# A minibinder against Mediator subunit 18

The target is Mediator of RNA polymerase II transcription subunit 18, from Chaetothyriales.

Target sequence: MHEFALYGQVSRDDHHRTLQQLAGYTRMQPQETVEIHLVFKPRTPAGLDHLPSAGGSQGVMQQDVQKLKTMLNAGLFYLQLVGEVVPDKPKGTENDEDVAMSNGDGDHAESDRSADEKSAVRWSLDFKDTPEPGKQPVSTRLVSRISMTDGDFVRFLDNFGYEYVSRYIVVGSKFYDHDTTLFVHKVLRLSQISADEAVRDTSFLPNITELPELDGSGGYTIQASIDVVDGNNPELKERATRQLLALKEALKQAVDLTPGDRLSLDTRVPVTSTRTQ

Starting binder: MNFDVDSIKNIEEVIEVMEEIVEENPDDDDGSVRLLRTLLIYLKINKGKLDPEYVISEFKIFLKAFLSR

In silico complex, binder last:
């Protein structure tokens, strides 16, 4: 899947006005969004640097190891577990009798096993490549989002050579226009705890507005994005590009949408030969 | 790709399934396959250091999610 995107900045003072302009443009109210981001970094495999040079009966094995090392170096990206906080119930449409009857019908047979409780945070394993090089009219990058409904993905990532680094919160407002998602958001800081604790921790939600911002300016980022399954298809690429550029033009009085800085979007990690454990 | 996920019994079978998926997707245009390729490399390098029972159980869960993407 490919992500086509444009980025902009929204000052704290312009935030409310920008949301009103986006609501008017999209003809929808903002969808409030809270995302929990757990960041993972690949470990440099300690044994890879200590493998013997070519010689004796292991000469073919050494060529295979060098191939694996080259492939691994090309694939050393940060990964994220991203948890979308799902509202208990959407207000105005799903507070009717059917939801109440559904909850009442069998609660005694099923001890507190609620789909809402298990989906209170919807986790995905997210990968994003570095954007394609060169001057592009929109930012384009390879992406993956794998929904995680079961299992211990923190332990999975640890076993597959990923080290937990940190967590942060993304809060913001989403709007939808044709194939485009518009997301006006800011990043909040949290205390650092273990990954196992972090995947279960929702204690910050009641006081989320009191959390310190990562960027002290108090500004917001706006992202306009389209996901395309076959982003190498010229027709689909051109359609996504055309929609985003039309959106850029339509919103130019509110926000300056640009492809952004490729280096600031880089998710790669340098390989180090001195890293042990 | 016709995998019986529940029939996987050892790390060697995990590797074979991952290799088959990677080989059937030679174009580097699927982010999930690129992620799978990275995980495969780590598994090959570290398989002697990993708990086989735990790797197999977690990989089965991941593979079901991957095939349903």

All structures and outcomes here come from comparing computed predictions, and none is measured.

## The approach to helix 2

Round 1 introduces D29Q, which our model estimates boosts binding. In the loop before the binder's helix 2, D29 only grazes the target, whereas glutamine hydrogen-bonds to target H2 and rests against H2 and N232. Its longer, neutral side chain probably reaches these partners more easily. This variant becomes the current lead.

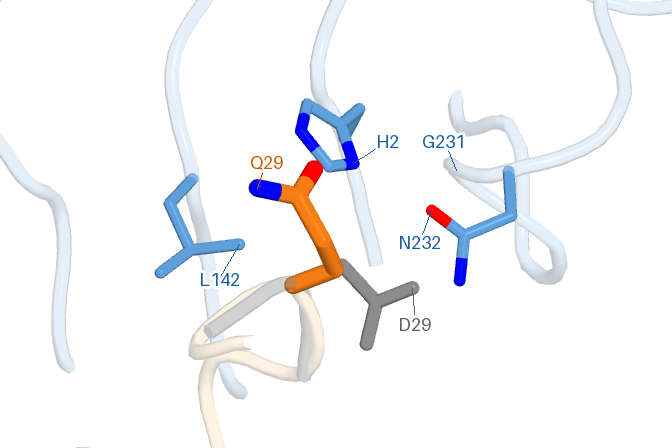
D29Q near target H2, L142 and N232, with the old side chain gray, the new one orange and target residues blue. Here and below, any dashes link polar atoms that lie close in one sampled model; the text goes by what most predictions agree on, which may be fewer bonds.

Round 2 combines L35M, F66Y and R69Q, and is predicted to reduce affinity. On helix 2, methionine meets the same target leucines, L79 and L125, that L35 does, while binder positions 66 and 69 remain peripheral near target I146. Binder Q29 loses its hold on target H2, but the contacts do not show which mutation is responsible. The current lead stays.

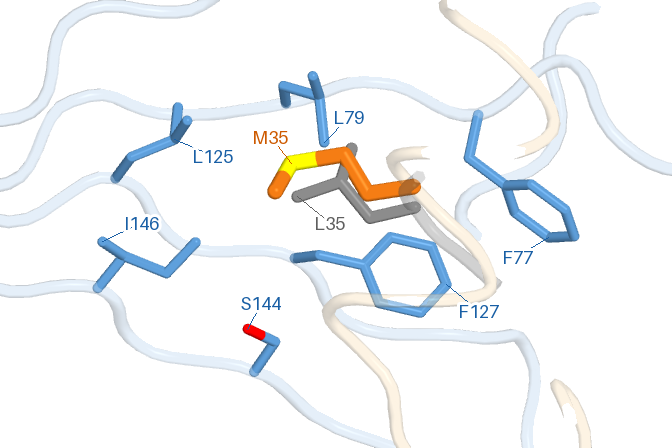
L35M among target L79, L125 and F127.

## Along helix 2

Consider G31A, R34E and L43Q in round 3. Together they hurt predicted binding severely and are dropped. The variant cannot be placed reliably, so only the old contacts offer clues. R34E puts a negative charge where arginine pairs with target D129, and L43Q makes a hydrophobic contact with target F160 polar. Either could be costly.

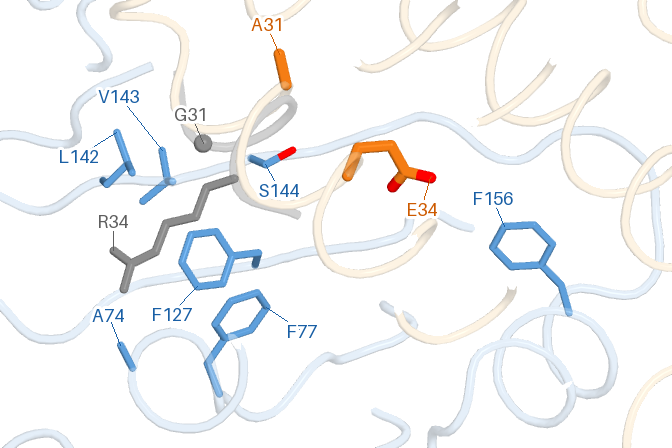
R34E and G31A, overlaid on the current lead's pose, near target F127, L142 and S144.

If D30N, R37M and L43Q go ahead, as in round 4, the current lead remains by far the better predicted binder. Again no dependable pose emerges. Binder D30 and R37 only skim the target, so suspicion falls on the recurring L43Q beside target F160, although it is not tested alone.

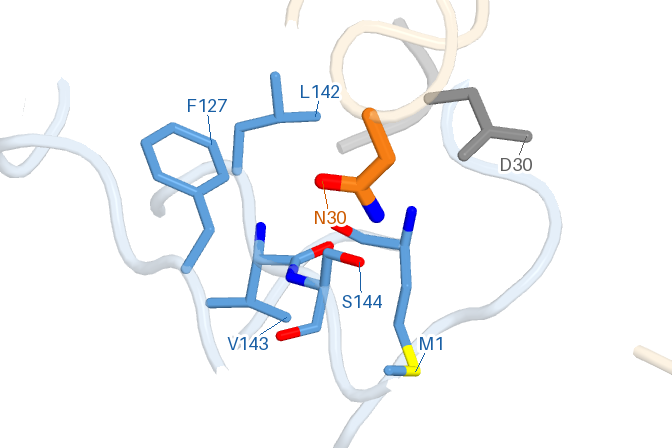
D30N, overlaid on the current lead's pose, near target M1 and L142.

## Helix 3 and the target helix bearing F160

Given R34S, Y54R and F62Q in round 5, the binder is expected to bind far worse, and the set is discarded. Its placement is uncertain, but each mutation has a plausible cost. Serine gives up the salt bridge to target D129, arginine brings a like charge toward target R155, and glutamine removes an aromatic ring from target I146 and F156.

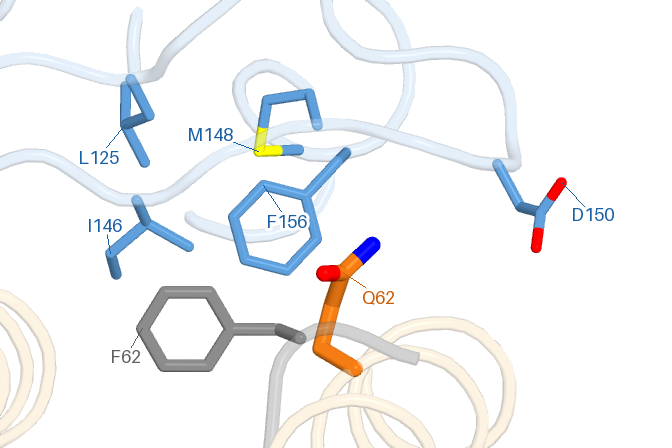
F62Q beside target I146 and F156.

In round 6, our model estimates that E58L diminishes binding. Leucine preserves helix 3's contact with target F156 but cannot form the glutamate's hydrogen bond to the backbone of target D152. The site seems to prefer a polar side chain, and a new contact between binder I45 and target L68 does not compensate. The current lead keeps E58.

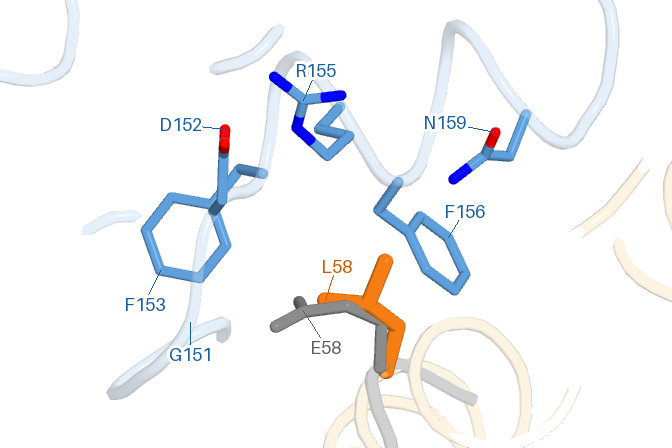
E58L near target D152, R155 and F156.

Round 7 brings L39S, S57E and E58D, a set the prediction classes as affinity-enhancing. Binder position 57, previously without a steady partner, now forms a salt bridge with target R155. D58 also pairs with R155, giving up the bond to target D152 while staying against F156. On helix 2, S39 loses leucine's contact with target F156 but hydrogen-bonds to the backbone of F160.

These polar pairings plausibly explain the gain, though their shares cannot be separated. All three mutations enter the current lead, in which Q29 no longer engages target H2 or N232.

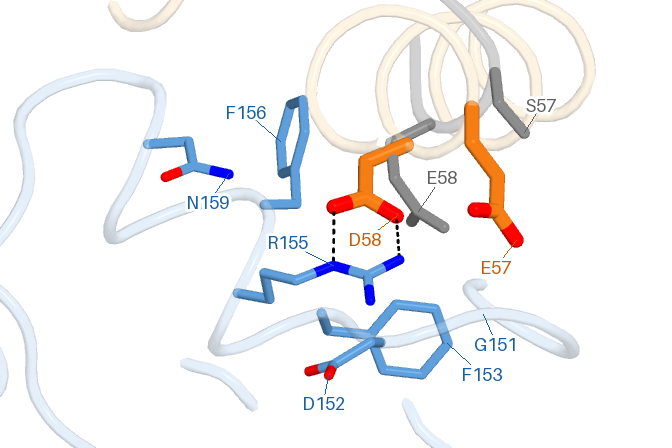
E58D and S57E near target D152, R155 and F156.

Turn to E16I, S39Q and L43K in round 8. They greatly weaken modelled binding, yield no trustworthy pose and are left behind. Binder E16, on helix 1, has no lasting target contact, but S39 and L43 both lie against target F160. Glutamine may fit the serine's site poorly, and lysine would put a charge into a hydrophobic contact.

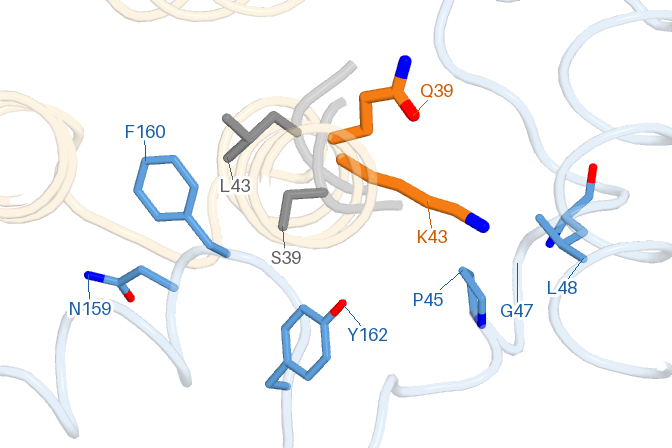
S39Q and L43K, overlaid on the current lead's pose, near target N159, F160 and Y162.

## The binding face of helix 2 and its neighbors

With G31P, T38F and I41L in round 9, the current lead is predicted to be outperformed. At the start of helix 2, where proline is generally tolerated, P31 trades glycine's backbone hydrogen bond to target S144 for packing against F127, L142, V143 and S144. Where T38 meets only target P42, phenylalanine also reaches L68, M71, L72, G161 and Y162. Binder L41 keeps target L68 and adds D64 and K67.

Nearby, binder Y42 gains a hydrogen bond to target R43 and contact with P45. Fuller coverage of a largely nonpolar surface is the likely benefit, though no single mutation can be credited. All three carry forward.

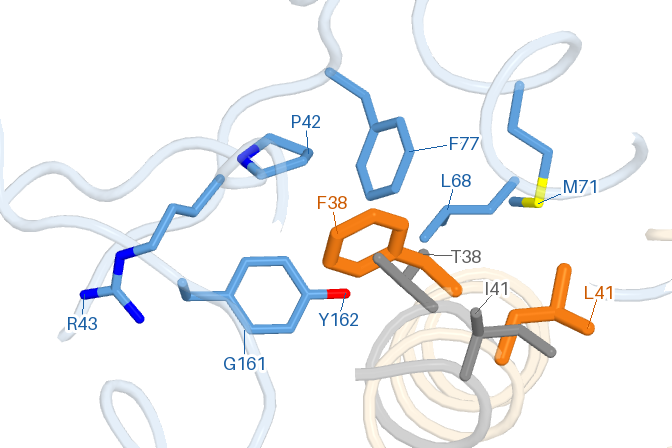
T38F and I41L among target P42, L68, M71 and Y162.

For round 10, our model estimates that E12D, S32V and N46F leave binding about the same. Binder position 12 has no steady partner either way. V32 exchanges serine's hydrogen bond to target S144 for contact with I146, and F46 settles against target P45 and L51, where asparagine merely brushes P45. Gains and losses may cancel, and the current lead stands.

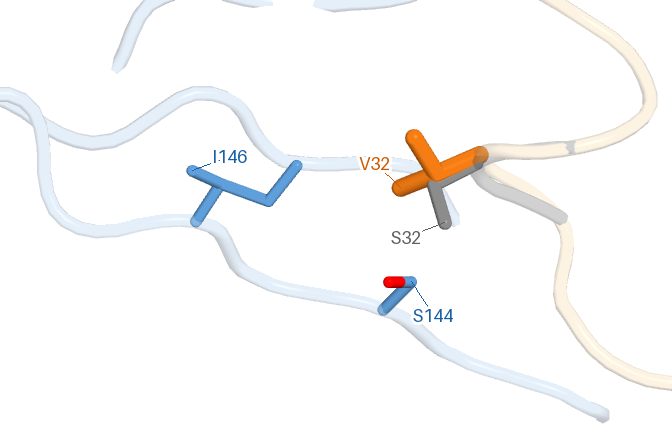
S32V beside target S144 and I146.

Round 11 tries R34K, L35M and Y54E, a set computed to be roughly affinity-neutral. Lysine preserves the salt bridge to target D129, suggesting that either positive side chain can serve. M35 adds target F127 and F156 but loses a backbone hydrogen bond to Y162. On helix 3, E54 stays against target R155 and hydrogen-bonds to N159. The extra contacts bring no clear advantage, and the set is not kept.

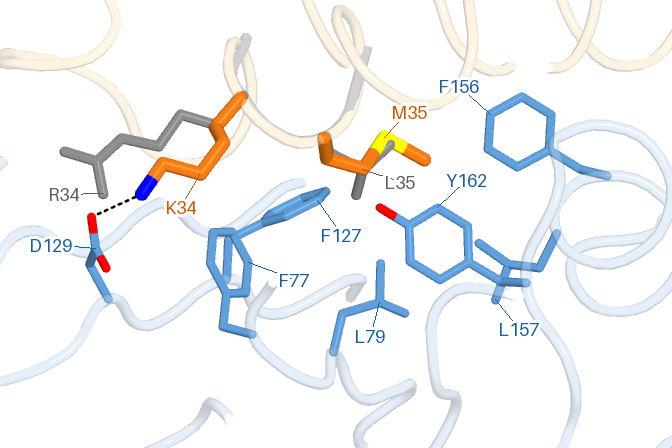
L35M and R34K near target L79, F127, D129 and Y162.

Take S32V, L35M and Y54E together in round 12. They make little difference to predicted binding and are not adopted. Binder M35 and E54 repeat their contacts from the previous round, while V32 gives up the bond to target S144 and leans on F127 and I146. These positions appear to tolerate some exchange between hydrogen bonding and packing.

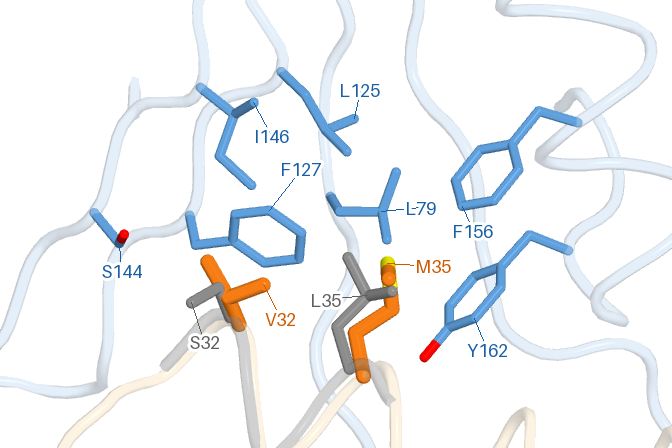
L35M and S32V near target F127, S144, I146 and F156.

If S39L, Y42V and L43F are made, as in round 13, the current lead is predicted to bind far better than the variant, and so is retained. L39 loses serine's bond to the backbone of target F160. The small V42 touches target L68 but forfeits tyrosine's hydrogen bond to R43 and its packing against P45, F160 and G161. Binder F43 still meets target F160, so the losses at positions 39 and 42 seem the likelier causes.

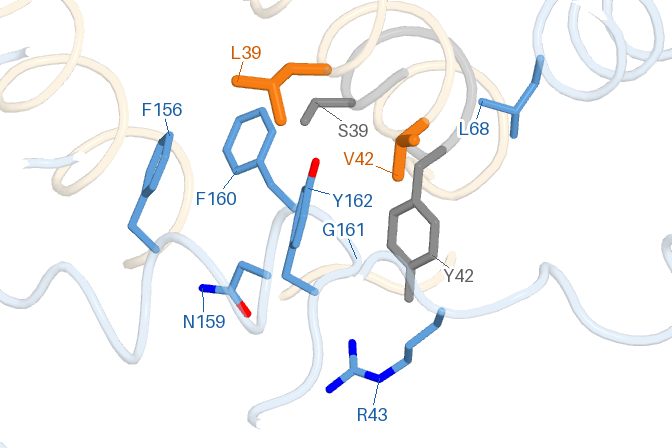
Y42V and S39L near target R43, L68, F160 and G161.

Given P31L, S39E and D58H in round 14, the binder is expected to bind much worse, and the set is rejected. With no credible pose, explanations are tentative. Leucine may not fit proline's seat by target F127, glutamate may crowd the backbone of target F160, and histidine removes a negative charge paired with target R155.

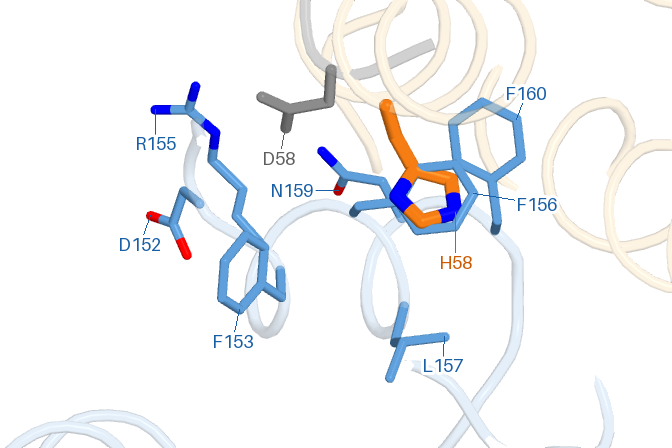
D58H, overlaid on the current lead's pose, near target D152, R155 and F156.

## The interface as a whole

The best design is the one from round 9, carrying D29Q, G31P, T38F, L39S, I41L, S57E and E58D. It is predicted to bind far better than the starting binder, with a confidently modelled interface.

Final binder: MNFDVDSIKNIEEVIEVMEEIVEENPDDQDPSVRLLRFSLLYLKINKGKLDPEYVIEDFKIFLKAFLSR

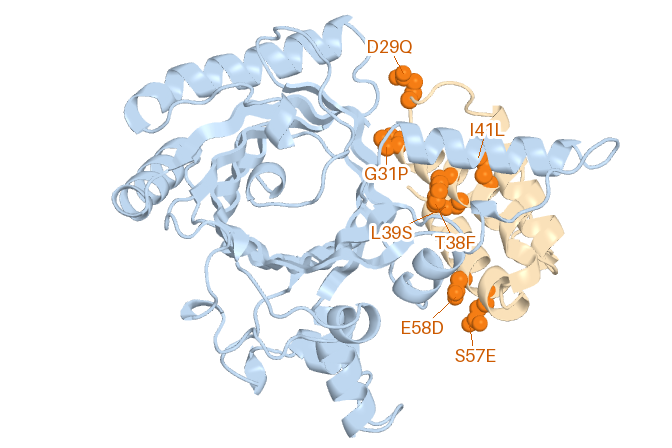
The final complex, with the target pale blue, the binder pale orange and side chains that differ from the start as orange spheres.

The predictions favor a largely hydrophobic helix 2, with proline at 31, aromatic rings at 38 and 42, and aliphatic side chains at 35, 41, 43 and 45. Target F160 is the hub, surrounded by binder V14, M18, S39, Y42, L43, V55 and F59, while binder F62 covers target I146 and F156.

Around this core, they favor a small hydrogen-bond donor at binder position 39, a positive charge at 34 for target D129, and acidic residues at 57 and 58 for target R155. They disfavor leucine at 58, and sets that put polar or charged residues at 43, enlarge S39, or remove the ring at 42 or 62. Most of these preferences are inferred from mutations made together, so they are firmer for the combinations than for any one residue.